The target is the restriction system protein Mrr-like N-terminal domain-containing protein from the TACK group.

Target sequence: MSEIVTKTLYDLLRDPEYGSIYAEILKFCREPKTKDEIERFVLEDLKATYEKTKVWPAYFIWELEKAGGLRWEGKWKTTEMGLKLIS

Starting nanobody, numbered sequentially along the chain: QVQLVESGGGSVQAGGSLRLSCAASGSTSNIYAMGWYRQAPGKQRELVAAINIYGLKIYADFVKGRFTISRDNAKNTVYLQMNSLKPEDTAVYYCKADVALSGGIYLYELYWGQGTQVTVSS

Here is the predicted structure of the unmutated complex.
Amino acid sequence: MSEIVTKTLYDLLRDPEYGSIYAEILKFCREPKTKDEIERFVLEDLKATYEKTKVWPAYFIWELEKAGGLRWEGKWKTTEMGLKLIS
Amino acid sequence: QVQLVESGGGSVQAGGSLRLSCAASGSTSNIYAMGWYRQAPGKQRELVAAINIYGLKIYADFVKGRFTISRDNAKNTVYLQMNSLKPEDTAVYYCKADVALSGGIYLYELYWGQGTQVTVSS
């Protein structure tokens, strides 16, 4: 039997550990960004190192795209829904 | 519906290598992501590696640098190349597919394979 799951962008932004990181990534990607630019932003500007978060920055990109906050269009860009939720 | 068939498991000595394959069949057009999880006796199932339709890869910290996930989109097949195997890698390895449901916002149906045993002896 298969299992149906959901995890909304609203749920991500309310996460007690990662919610602020998700919000900052969505703000950062108002203009399209590469994976490397997002990773650098997370590690260097947000100081969200693996020691603090226990995940690598690619995890955040994955979760945000899966929940509809980011989309791939040659680079990563915040969606209209993402912009609405952080305004 | 999606069916997942794993292959490539077996027994190897520590330091050895194995390559796992997972072939997806059925209604595969909405597969968002595929990946590998493992479960040792008495432990919870844990992520090993996953890859999505954009080619973004995630790995559990314990396997980074030793295992590599890849996908052959034409065959709807994902591979896990496992190098430098250790006895603690002994587990049943399960393939998982996340299938996006149409009309549902951020809804996924999860499919699991039957699992393939990997045994690493010292």
């Amino acid at each position: 039997m298969s299992e149906i799951v959901t995890k909304t962008l609203y749920d991500l932004l309310r996460d007690p550990e990662y919610g602020s990181i998700y919000a900052e990534i969505l703000k950062f990607c108002r203009e399209p960004k590469t994976k490397d630019e997002i990773e650098r932003f997370v590690l260097e500007d947000l100081k969200a190192t693996y020691e603090k978060t226990k995940v690598w920055p690619a995890y955040f990109i994955w979760e945000l795209e899966k929940a509809g906050g980011l989309r791939w269009e040659g680079k990563w860009k915040t969606t209209e829904m993402g912009l609405k939720l952080i305004s | 519906q999606v069916q997942l068939v794993e292959s490539g498991g077996g027994s190897v000595q520590a330091g050895g290598s194995l390559r796992l394959s997972c072939a997806a069949s059925g209604s595969t057009s909405n597969i968002y992501a595929m990946g590998w999880y493992r479960q040792a006796p008495g432990k919870q199932r844990e992520l090993v590696a996953a890859i999505n339709i954009y080619g973004l890869k995630i790995y559990a910290d314990f396997v980074k640098g030793r295992f590599t996930i890849s996908r052959d989109n034409a065959k709807n097949t994902v591979y896990l190349q496992m190098n430098s195997l250790k006895p603690e890698d002994t587990a049943v390895y399960y393939c998982k597919a996340d299938v996006a449901l149409s009309g549902g916002i951020y809804l996924y149906e999860l499919y699991w394979g039957q699992g393939t045993q990997v045994t690493v002896s010292s």

All structures and effects described here are computational predictions, judged at the binding interface rather than measured.

The first variant is Tyr108→Asp/Glu109→Tyr, in CDR3, and the predicted verdict is a large loss. Originally, Tyr108 pairs its backbone with target Val5 and rests against target Lys66, while Glu109 hydrogen-bonds to target Ser2. The variant cannot be placed reliably, so neither mutation can be singled out, and the starting sequence remains the working design.

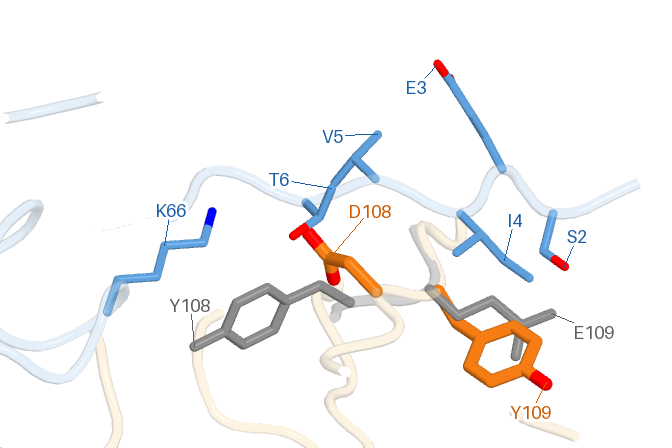
Tyr108→Asp/Glu109→Tyr laid onto the earlier pose near target Ser2, Val5 and Lys66, with old side chains gray, new ones orange and target residues blue. The close-ups each come from a single predicted structure, whose polar contacts are dashed; only those that persist from model to model count as bonds in the text.

If Tyr106→Asn is engineered into CDR3, the target is expected to find an essentially unchanged partner. The ring's contacts with target Gly68 and Met81 go, but asparagine keeps the backbone hydrogen bond to target Thr6 and adds a bond to the backbone of Lys7. The trade appears even, and Tyr106 stays.

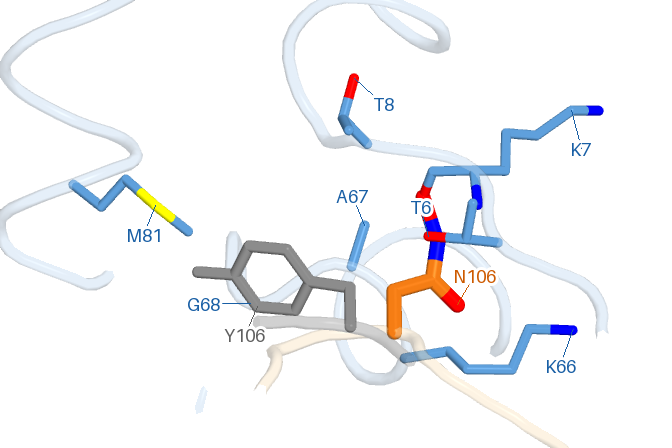
Tyr106→Asn beside target Thr6, Lys7, Ala67, Gly68 and Met81.

Engineered into the working design, the CDR2 mutation Tyr54→Arg tightens predicted binding. Arginine lies against target Glu65, Trp72 and Trp76, as tyrosine does, but replaces the hydrogen bond to Glu65 with a salt bridge. A long cation beside a carboxylate and two indoles plausibly explains the gain, and Arg54 is carried forward.

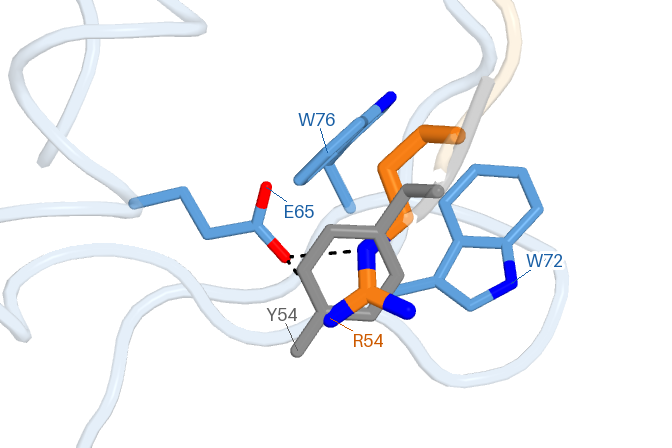
Tyr54→Arg among target Glu65, Trp72 and Trp76.

The modelled interaction between the target and the Asp98→Glu/Ala100→Pro variant benefits. In CDR3, residue 98 keeps its salt bridge to target Lys66, while residue 100 has no persistent target contact in either form. Glutamate may reach the lysine more comfortably, or proline may stiffen the loop; the two effects cannot be separated. Both mutations join the working design.

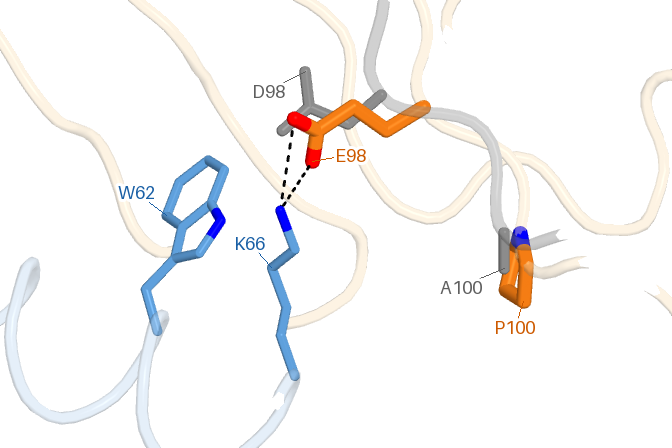
Asp98→Glu/Ala100→Pro near target Trp62 and Lys66.

For the Leu107→Glu/Leu110→Val variant, predicted affinity declines. These CDR3 positions keep their partners: 107 touches target Thr6, while 110 pairs its backbone with target Glu3 and lies against Glu3 and Val5. The contacts offer no clear explanation, and both leucines stay.

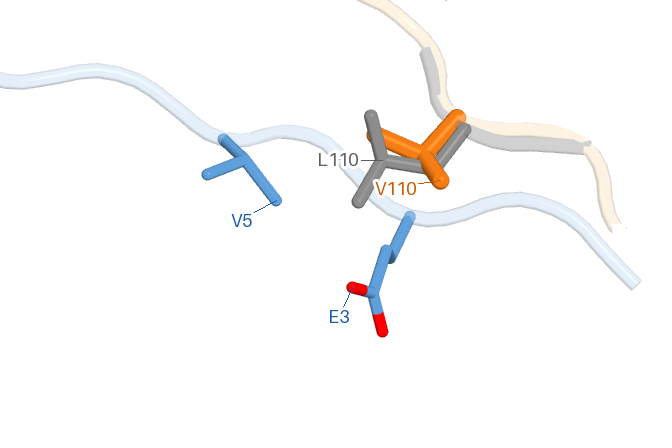
Leu110→Val beside target Glu3 and Val5.

With Ala50→Pro in CDR2, the computed affinity falls. Either residue sits against target Trp62, but the binder's framework Asp61 loses its hydrogen bond to target Tyr50, and binder Tyr59 gains a backbone bond to target Trp56. Proline's constrained backbone may shift this stretch of the nanobody, and alanine is retained.

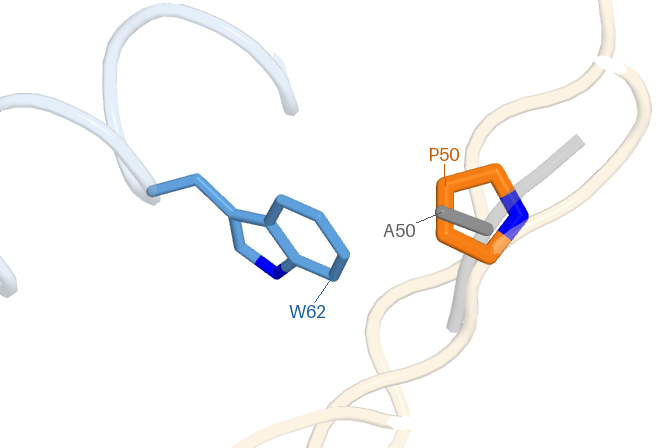
Ala50→Pro against target Trp62.

Next is Ala50→Met/Leu56→Trp, and the predicted verdict is a loss. Both CDR2 residues still meet target Trp62, and 56 keeps target Lys35, Ile61 and Trp76 while giving up Ala58. Nearby, binder Ala33 leaves target Trp62, and binder Arg54 loses its packing against target Glu65. The added bulk may crowd these neighbours, and neither mutation is kept.

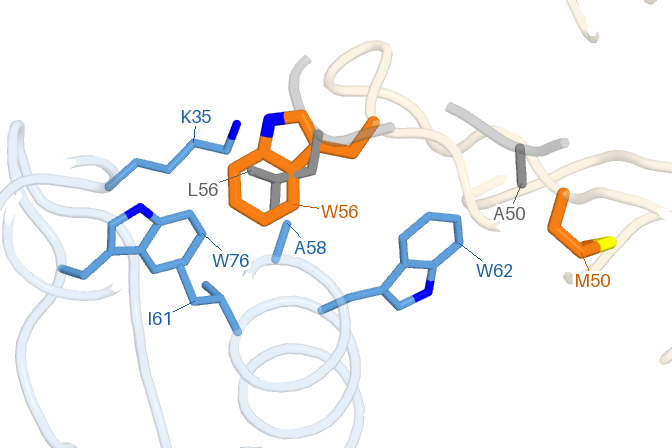
Ala50→Met/Leu56→Trp with target Lys35, Ala58, Ile61, Trp62 and Trp76.

If Leu56→Val/Leu110→Met is introduced, the target is predicted to find a much looser partner. Met110 reproduces leucine's contacts. Leu56, however, spans target Lys35, Ala58, Ile61, Trp62 and Trp76, whereas valine reaches only Trp62. That shortened reach is a plausible cause, though it is not tested alone, and the working design is unchanged.

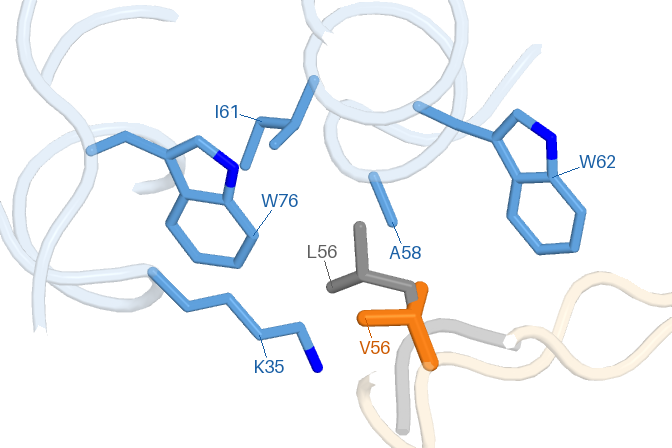
Leu56→Val with target Lys35, Ala58, Ile61, Trp62 and Trp76.

Built into the working design, Ala50→Tyr/Arg54→Ser greatly loosens predicted binding. No dependable pose emerges, so any explanation rests on the old contacts. Tyrosine may be too large for alanine's place against target Trp62, and serine cannot replace arginine's salt bridge to target Glu65. The pair is dropped.

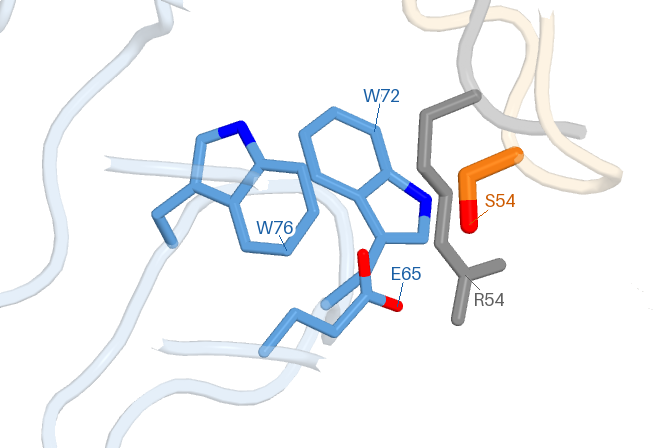
Arg54→Ser near target Glu65, Trp72 and Trp76.

The modelled interaction between the target and the Tyr108→His variant suffers badly. Histidine keeps both the backbone pairing with target Val5 and the contact with target Lys66, so the contacts leave the drop unexplained. Perhaps the larger tyrosine ring covers the lysine's aliphatic stem better. Tyr108 remains.

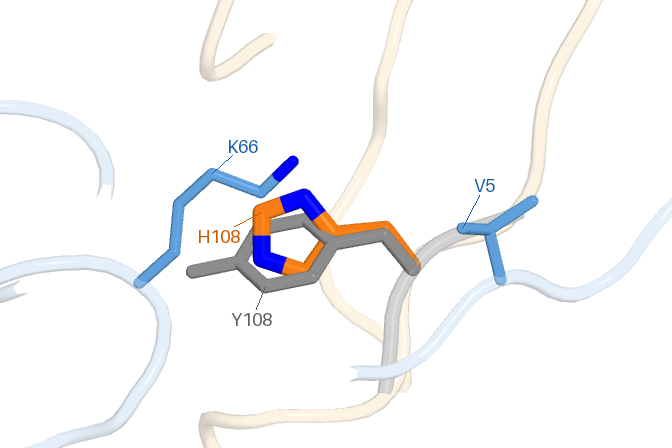
Tyr108→His beside target Val5 and Lys66.

For the Arg54→Tyr/Glu109→Arg variant, predicted affinity improves. The restored Tyr54 hydrogen-bonds to target Glu65 in place of the salt bridge. Residue 109 leaves target Ser2 to lie along Met1 and Glu3, forming a salt bridge with Glu3, and binder Tyr106 gains backbone pairing with target Thr6. Since arginine was earlier the better residue at 54, charge matching at 109 is the likelier source of the gain, although no variant isolates it. Both mutations are carried forward.

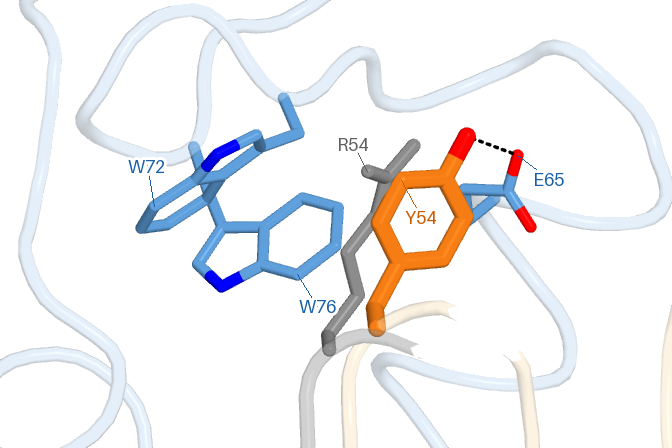
Arg54→Tyr among target Glu65, Trp72 and Trp76.

With Glu98→His/Arg109→Lys, the computed affinity falls steeply. The mutations replace the binder's salt-bridge partners for target Lys66 and Glu3, and the resulting pose is too uncertain to read. Histidine removes a negative charge, while lysine keeps a positive one with different geometry. Either could matter, and neither is adopted.

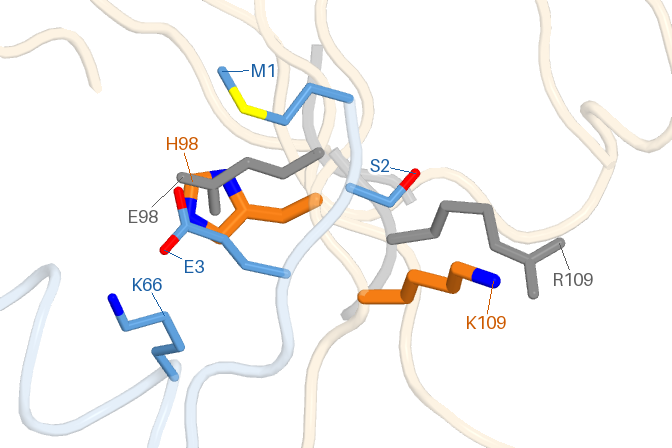
Glu98→His/Arg109→Lys near target Met1, Ser2, Glu3 and Lys66.

On Tyr54→Arg/Arg109→Tyr, the predicted verdict is a loss. Arg54 regains its salt bridge to target Glu65, but Tyr109 gives up the one to target Glu3 and settles against Ile4, and the CDR3 backbone bonds rearrange. This suggests that arginine is worth more at 109 than at 54, and the working design stands.

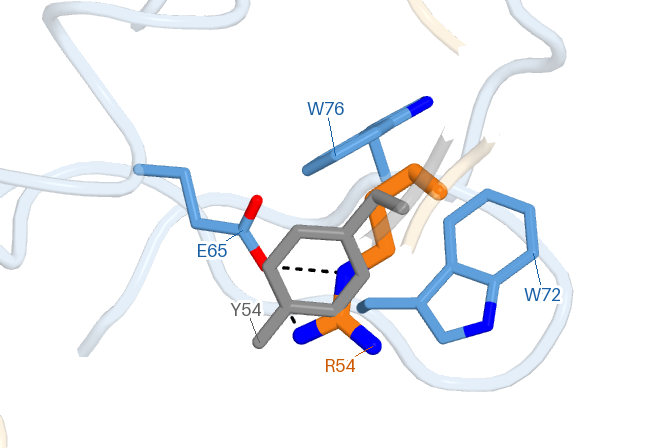
Tyr54→Arg beside target Glu65, Trp72 and Trp76.

If Asn52→Phe/Tyr106→Leu is engineered in, the target is expected to find a far looser partner. In the working design, CDR2's Asn52 touches target Trp62, and Tyr106 bonds to target Thr6 and Ala67 while lying along Lys7 and Thr8. With no trustworthy pose for the variant, crowding at 52 and lost contacts at 106 are only possibilities. Both mutations are set aside.

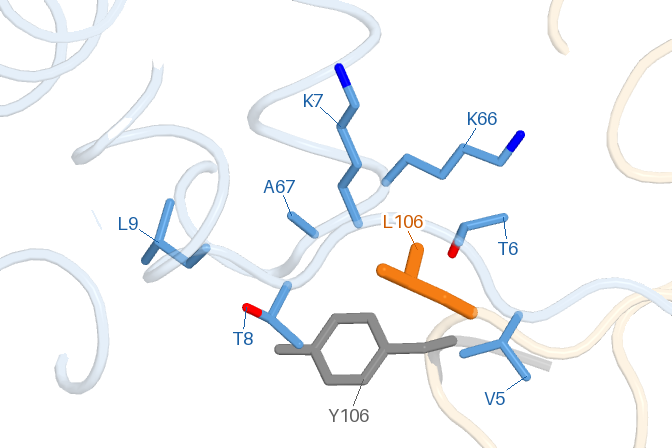
Tyr106→Leu laid onto the earlier pose near target Thr6, Lys7, Thr8 and Ala67.

Placed in the working design, the CDR1 mutation Tyr32→Trp sharply loosens predicted binding. Tryptophan touches target Trp62 and Glu65 as well as Lys66, but tyrosine's hydrogen bond to Glu65 disappears, as does the one from binder Tyr54. A new bond from binder Asn52 to that glutamate apparently fails to compensate, and Tyr32 stays.

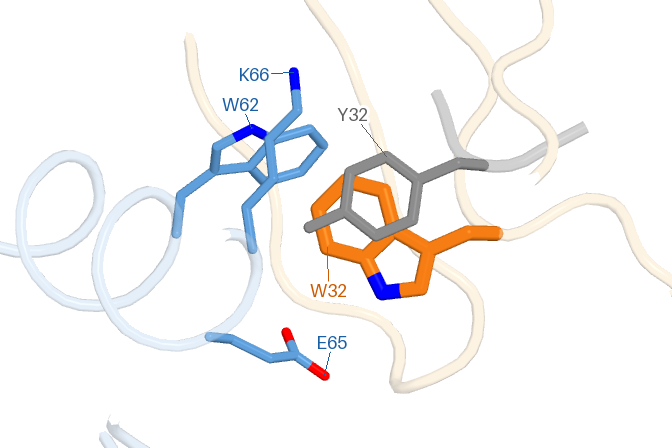
Tyr32→Trp against target Trp62, Glu65 and Lys66.

The modelled interaction between the target and the Ile105→Ser/Leu107→Pro variant suffers heavily. Both original CDR3 residues only graze the target, as does Ser105, while Pro107 rests against target Thr6. Between them, binder Tyr106 loses its backbone pairing with Thr6, which suggests that these flanking residues matter through loop shape. Neither mutation is kept.

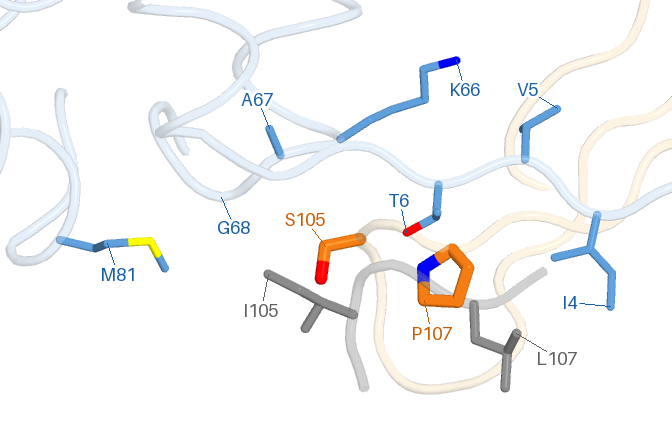
Ile105→Ser/Leu107→Pro near target Thr6, Lys66 and Gly68.

The best design overall carries Asp98→Glu/Ala100→Pro/Glu109→Arg, with position 54 back at its original tyrosine. Its interface is confidently modelled, and it is predicted to bind far better than the starting nanobody.

Final sequence: QVQLVESGGGSVQAGGSLRLSCAASGSTSNIYAMGWYRQAPGKQRELVAAINIYGLKIYADFVKGRFTISRDNAKNTVYLQMNSLKPEDTAVYYCKAEVPLSGGIYLYRLYWGQGTQVTVSS

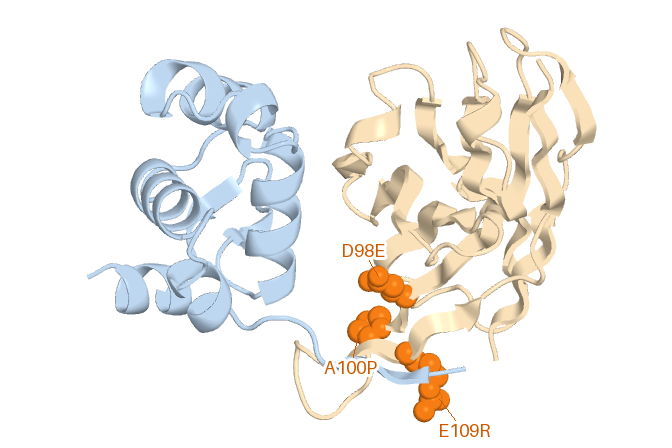
The final complex, with the target pale blue, the binder pale orange and side chains that differ from the start as orange spheres.

The predictions favor a binder that fits closely around the target helix bearing Trp62, Glu65 and Lys66. Target Trp62 is met by the binder's compact Ala33, Ala50 and Asn52 and aliphatic Leu56 and Ile58. Target Glu65 prefers hydrogen-bond donors: tyrosine at binder position 32, and tyrosine or arginine at 54, where arginine wins the only isolated comparison. Target Lys66 is served by a carboxylate at binder position 98 and tyrosine at 108. Along the target's N-terminal segment, the models favor backbone pairing through binder residues 106, 108 and 110, with Arg109 facing target Glu3; asparagine is tolerated at 106 in the starting design.

The predictions argue against proline at binder position 50, tryptophan at 32 and histidine at 108. Less directly, because the mutations come in pairs, they also discourage extra bulk around target Trp62, a shorter side chain at binder position 56, removal of the charges at 98 or 109, and replacement of the aliphatic residues at 105, 107 and 110.